# A Helical Minibinder Against a RelE/ParE Family Toxin

Our target is a type II toxin-antitoxin system toxin of the RelE/ParE family, from Cyanophyceae: MKYVFHPEALTEYAEAVQYYTGQRVEIAQAFINAIEDTVYRIRESPTRYAVIDDDVRRCMARKFPYGILYTIEQDYILILAVMHCSREPGYWKSRK

We start from this 71-residue minibinder: PPPPREEKIELLAKLARLLYYIFFNSRYQEERLRRRTGRDADSFTARIERIIRILAATIIEVLRQLEREPP

Computed backbone of the complex, before any changes:
């Protein structure tokens, strides 16, 4: 199934990659791999992960404190957020 | 121990692929989001430009590290 990132989700992803690159390059690489794995798992079984609010679902990244929030649209998956677990619940609702 | 040079090159490749994704998917994203954010069409472009600046700054940082590490 195709997927698209919301621009604000891409911003969060890019900011996280920049953050981890500033710490250690191998951590940044592991983070990208973890996000790619999480997107792969969502694309493989879009309905497997629990609905957390309305029609929004969350799949947790492995080894990093991030969740990917997404919706299943008619012919694609919309990634609404690359959300750090410390963020305020529901901040992403305007992106729907 | 410091990361090997190969991991920095691999990160650069992943960053380049992410930039490629942004450039080629931005038209699809713009059409998808335009109907929901009518007066925010200019903000969509501004957000894409910001993302590109973030990734470019990250690429430059990795390149600077590689310059300090001869092959």
């Amino acid at each position: 199934m195709k997927y698209v990132f919301h621009p604000e989700a891409l911003t969060e992803y890019a900011e996280a990659v920049q953050y981890y690159t500033g710490q250690r390059v191998e951590i940044a690489q592991a983070f990208i791999n973890a996000i790619e794995d999480t997107v792969y798992r969502i694309r493989e079984s879009p309905t497997r992960y629990a609905v957390i609010d309305d029609d929004v679902r969350r799949c947790m990244a492995r080894k990093f404190p991030y969740g990917i929030l997404y919706t299943i649209e008619q012919d694609y998956i919309l990634i609404l957020a690359v959300m750090h677990c410390s963020r305020e619940p529901g901040y992403w609702k305007s992106r729907k | 121990p410091p990361p090997p040079r190969e991991e920095k090159i691999e990160l650069l490749a992943k960053l380049a692929r992410l930039l490629y994704y942004i450039f080629f998917n931005s038209r699809y994203q713009e059409e998808r989001l335009r109907r929901r954010t009518g007066r925010d069409a200019d903000s969509f472009t501004a957000r894409i430009e910001r993302i590109i600046r973030i990734l470019a700054a990250t690429i430059i940082e990795v390149l600077r590290q590689l310059e300090r590490e001869p092959p």

The site includes a target helix running from P7 to T21, another from V25 to E36, and strands bearing Y3, V4, F5 and L78. The binder's first helix reaches from target V25 across to the strands, while its second lies along target P7 to T21. Every structure and binding effect here is computed, not measured.

## The first helix across the site

We begin with P3N, in the binder's opening loop, and L18W, in its first helix. Their predicted effect on binding is neutral. Position 3 loses a faint touch on target V25 and E26. Leucine 18 rests on target Y13, and tryptophan extends to L10, A14 and V17, but other contacts shift, and binder Y21 leaves target F5. We keep neither change.

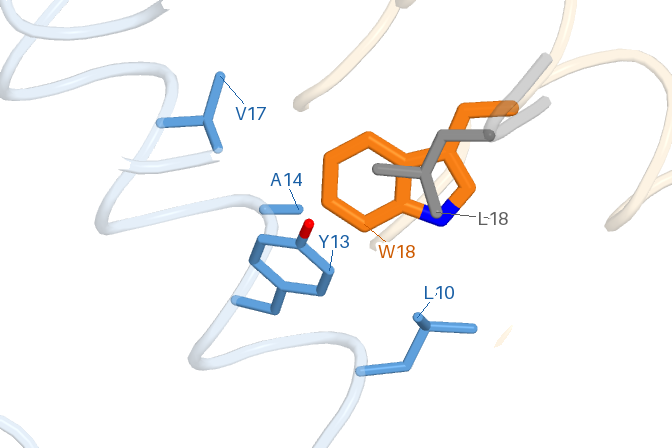
L18W beside target L10, Y13, A14 and V17, with the old side chain gray, the new one orange and target residues blue. In every panel, a dashed line is a polar contact in that particular model; the discussion ignores those that don't recur across predictions.

The I22V mutant is predicted to bind more avidly than the best design so far. Isoleucine only grazes target L10, whereas valine, one carbon smaller, packs against it. The shorter branch presumably seats better, even though binder E10 loses its hydrogen bond to target Q29. V22 goes forward.

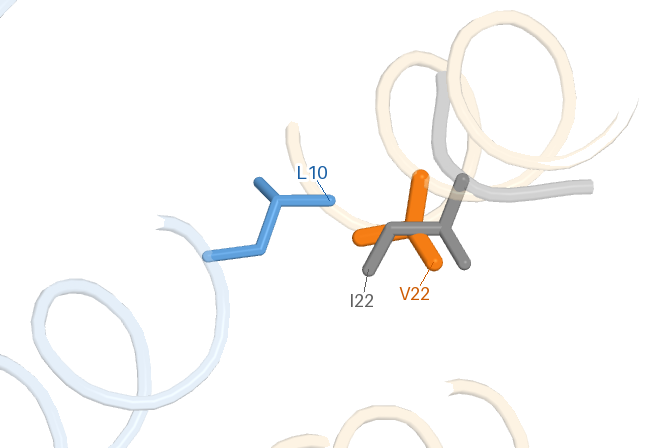
I22V next to target L10.

In the modelling, E7D with R32A appears to be neutral. Aspartate 7 keeps a backbone hydrogen bond to target Q29 but loses the side-chain one, and its negative charge lies near target E26. Alanine 32 gives up arginine's hydrogen bond to target Y76, yet touches both Y76 and V4. We leave both behind.

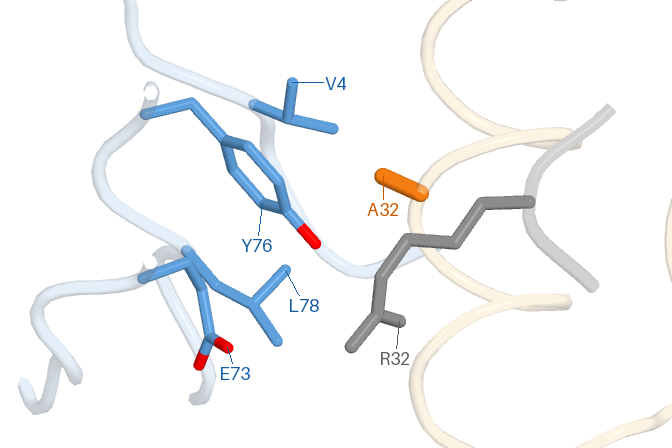
R32A with target V4, E73, Y76 and L78.

Now take K14T with Y28W: together they improve predicted affinity. Threonine 14 preserves lysine's packing on target Q29 and I32, and hydrogen-bonds to Q29 instead of N33. Tyrosine 28 only brushes target K2, while the broader tryptophan lies against K2 and V4. Either could be responsible, and we keep both.

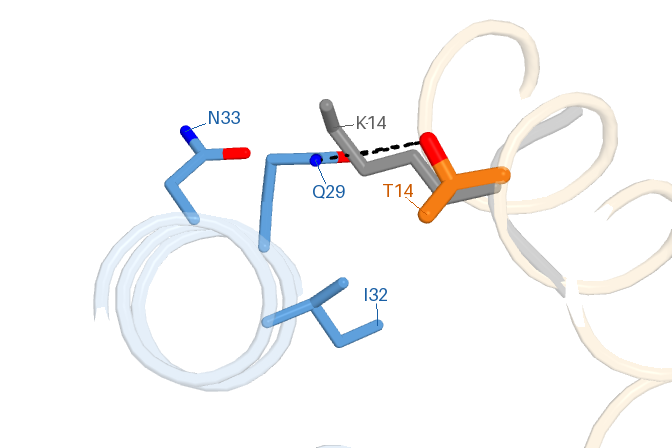
K14T among target Q29, I32 and N33.

## Around target Q29 and Q18

The mutant carrying E10R and I60Q shows unchanged binding in the prediction. Arginine 10 lies against target Q29, which glutamate hardly reaches, and binder L11 joins it there. Meanwhile binder Y21 and W28 lose their contacts with target Y3 and K2, respectively. Position 60, on the second helix, has no lasting target contact either way. Neither change stays.

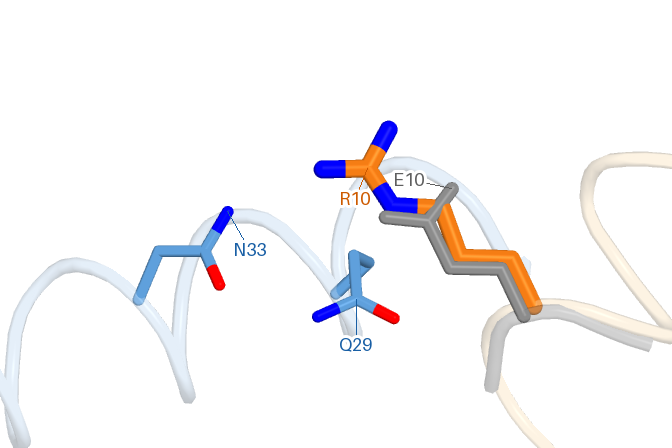
E10R near target Q29 and N33.

Think of E10R on its own as a neutral change for predicted binding. Again R10 and binder L11 settle against target Q29, so that extra packing evidently adds little. We stay with glutamate.

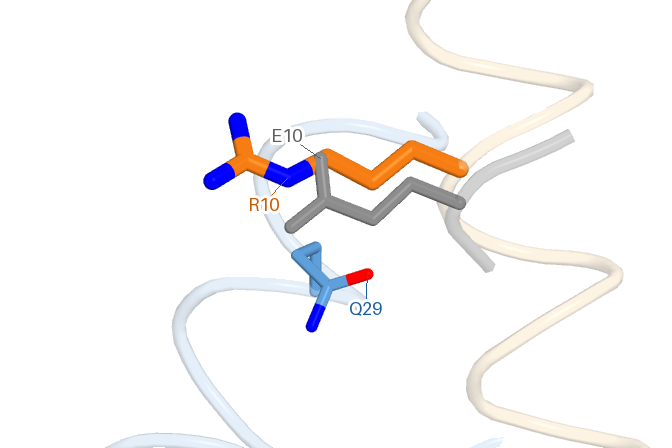
E10R beside target Q29.

The computed effect of A57M, on the second helix, is neutral. Methionine is much longer than alanine, but both merely skim target Q18, so the added length seems to find nothing to grip. A57 remains.

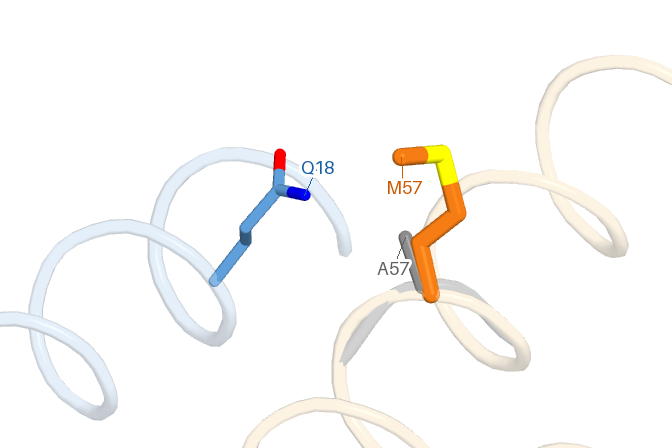
A57M near target Q18.

The mutant with E10F and V22L is expected to bind less avidly than the best design so far. Phenylalanine 10 gains packing on target Q29, and leucine 22 meets target L10 as valine does. The contacts don't explain the loss. A preference for valine at 22 would fit what we saw with isoleucine, but we can't separate the changes, and we drop both.

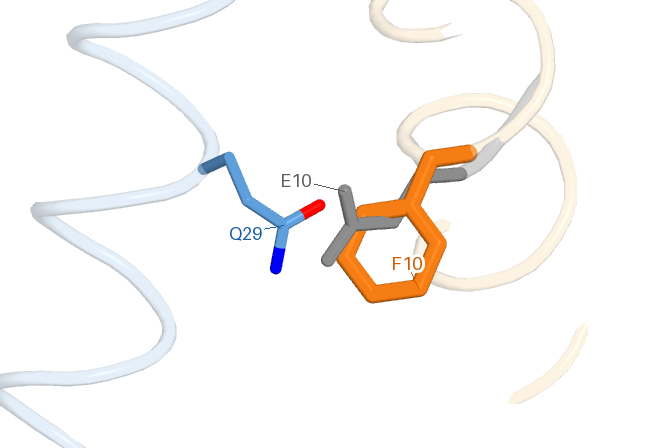
E10F against target Q29.

## The hydrophobic middle and its borders

By the calculation, L18V with L33F appears to compromise predicted binding. Valine 18 scarcely reaches target Y13, on which leucine rests. Near the first helix's far end, phenylalanine 33 retains target H6 and P7 but loses leucine's contact with V4. Either loss of packing could matter, so both leucines stay.

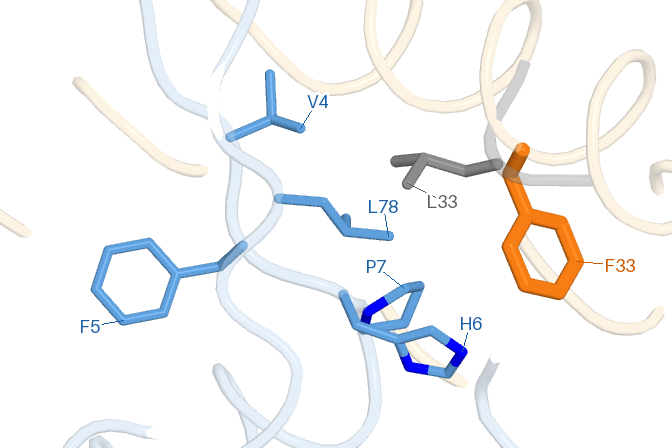
L33F with target V4, F5, H6, P7 and L78.

Next come T37I and R50K: they leave predicted affinity as it is. At the end of the first helix, threonine's light touch on target H6 becomes isoleucine packing on P7. On the second helix, arginine just brushes target T11, while lysine packs there and forms a salt bridge with E15. These plausible contacts bring no net gain, and we keep neither change.

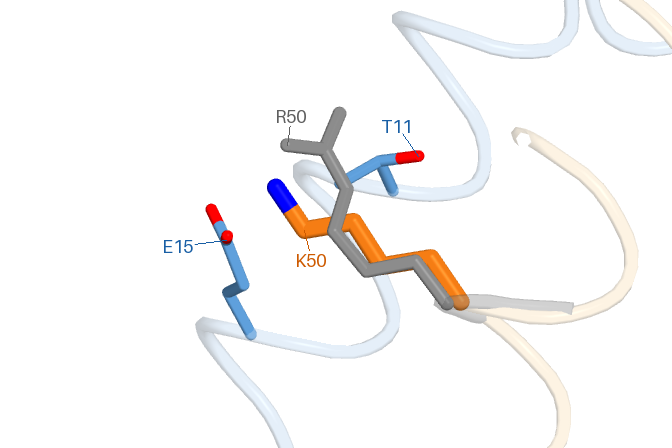
R50K beside target T11 and E15.

The K8R mutant shows reduced binding in the prediction. Both side chains are positive, and both lie on target V25 from the start of the first helix, so the contacts offer no explanation. We retain lysine.

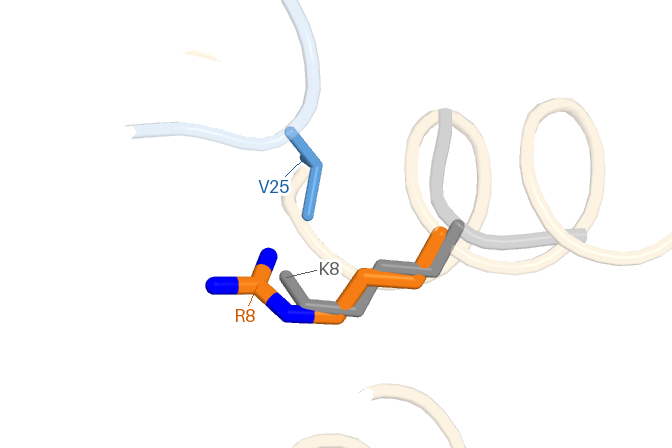
K8R next to target V25.

Think of R32S, I54T and V62N together as a large downgrade to predicted binding. The mutant can't be placed reliably on the target, so we know only the old contacts: R32 on target Y76, I54 on target A14, E15 and Q18, and V62 grazing target T21. Shrinking I54 to a polar threonine may undermine the second helix's hold, though nothing isolates it. We discard all three.

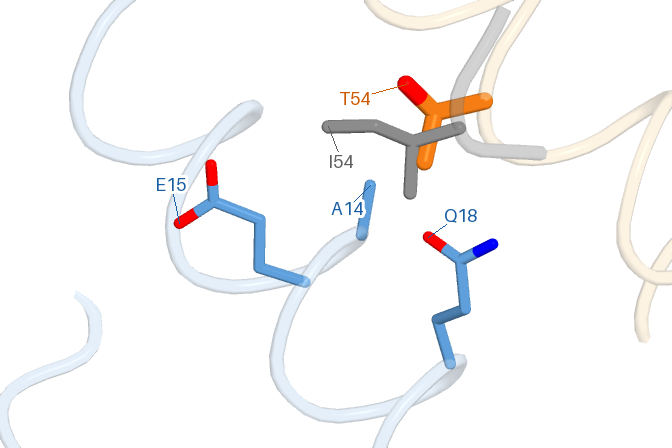
I54T with target A14, E15 and Q18.

## The target's first strand

The predicted effect of W28D is neutral. Tryptophan covers target K2 and V4, whereas aspartate hardly touches V4, and binder R32 now sits near the like charge of K2. Binder L11 gains contact with target Q29. The large ring seems dispensable, which hints that K14T mattered more in the earlier pair. Still, W28 stays.

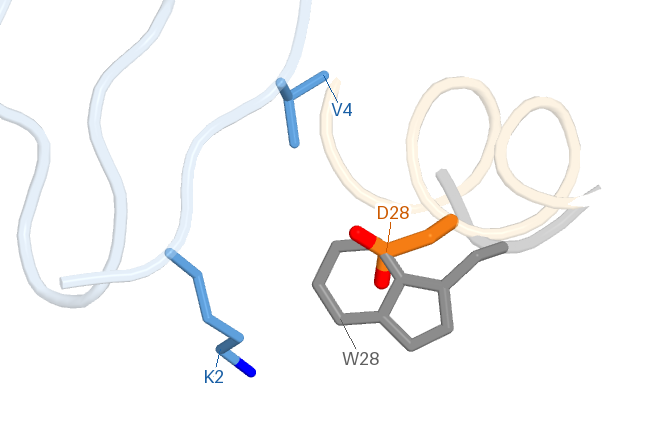
W28D beside target K2 and V4.

The mutant combining Y21I, V22Y and N25F is predicted to bind far less avidly than the best design so far. Tyrosine 21 lies on target Y3 and F5, while isoleucine makes no lasting contact. Phenylalanine 25 loses even asparagine's light touches on the strand and target L10. Tyrosine 22 still meets L10, and binder R32 again nears target K2. Lost strand packing and crowding at 22 are both possible causes. None of these changes survives.

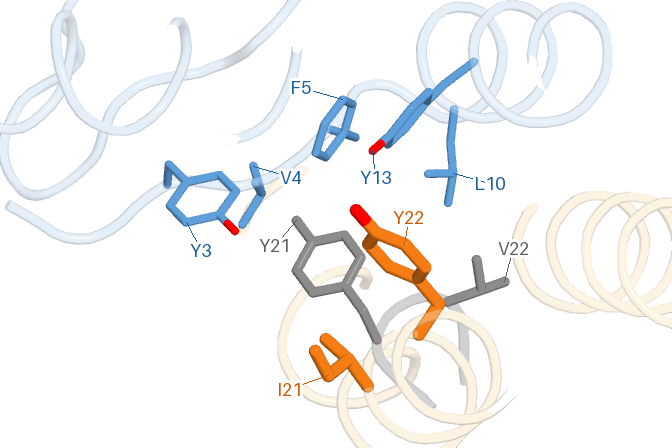
Y21I and V22Y with target Y3, V4, F5, L10 and Y13.

## Along the target's two helices

In the modelling, E7Q, E10R and I51V together appear to boost binding. Glutamine 7 removes a negative charge near target E26, plausibly easing repulsion. Arginine 10 only skims target Q29, although binder L11 now packs there. Valine 51 keeps isoleucine's contacts with target L10 and T11 and releases P7. Since E10R alone is neutral, the gain probably comes from the other changes or the combination. All three go forward.

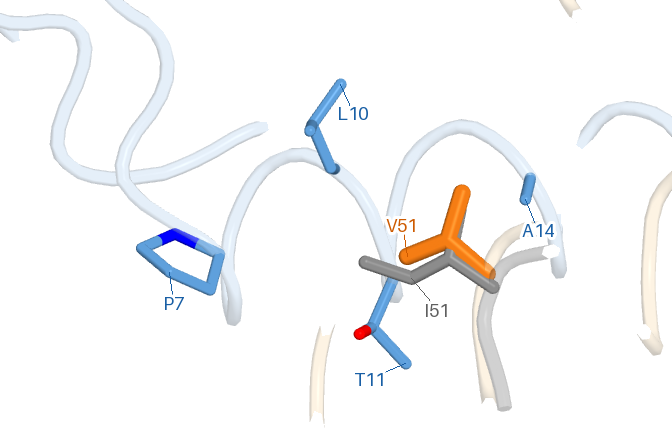
I51V among target P7, L10, T11 and A14.

Now R47E with E61F, both on the second helix: they leave predicted affinity where it is. Glutamate 47 still lies on target P7 and E8, but trades the E8 salt bridge for a hydrogen bond to T11. Binder R39 pairs with E8 instead, perhaps compensating. Phenylalanine 61 turns a faint touch on target T21 into packing on T21 and G22, while binder L11 leaves target Q29. We adopt neither change.

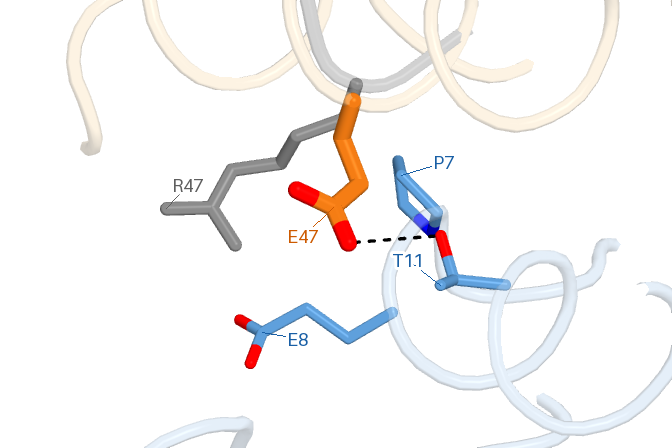
R47E near target P7, E8 and T11.

## What this target wants

The best design overall carries E7Q, E10R, K14T, I22V, Y28W and I51V. It has a confidently modelled interface and is predicted to bind far better than our starting design: PPPPREQKIRLLATLARLLYYVFFNSRWQEERLRRRTGRDADSFTARIERVIRILAATIIEVLRQLEREPP

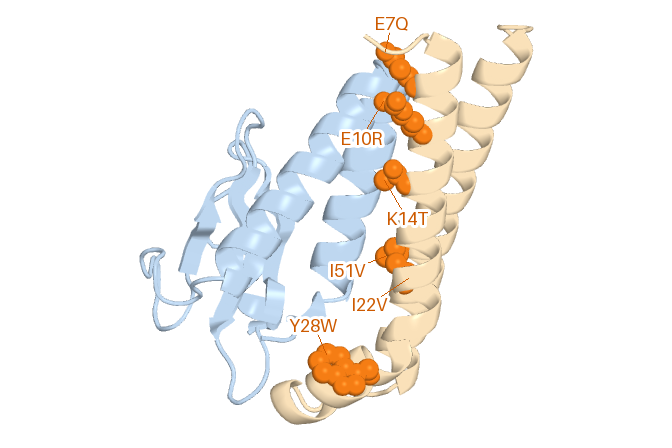
The final complex, with the target pale blue, the binder pale orange and side chains that differ from the start as orange spheres.

The predictions favor well-fitted hydrophobic side chains along both binder helices. On the first, L11 covers target V25 and A28, L18 meets Y13 and I32, the aromatic Y21 lies on Y3 and F5, and L33 meets V4, P7 and L78. On the second, V51, I54 and L55 follow the target from L10 to Q18. The clearest single preference is compact valine at binder position 22, beside target L10.

Around this core, the favored design has threonine 14 hydrogen-bonding to target Q29, uncharged glutamine 7 near target E26, and lysine rather than arginine at 8. Binder arginines 17, 32, 36, 47 and 50 pair with the target's acidic side chains, although 32 and 47 can each be replaced in some combinations.

The predictions argue against larger residues at 22 and against losing packing at 18, 21, 33 or 54, with the caution that those warnings come mostly from combined changes. Extra bulk at 10, 57 or 61 shows no clear benefit by itself. Against this target, fit appears to count for more than added contact.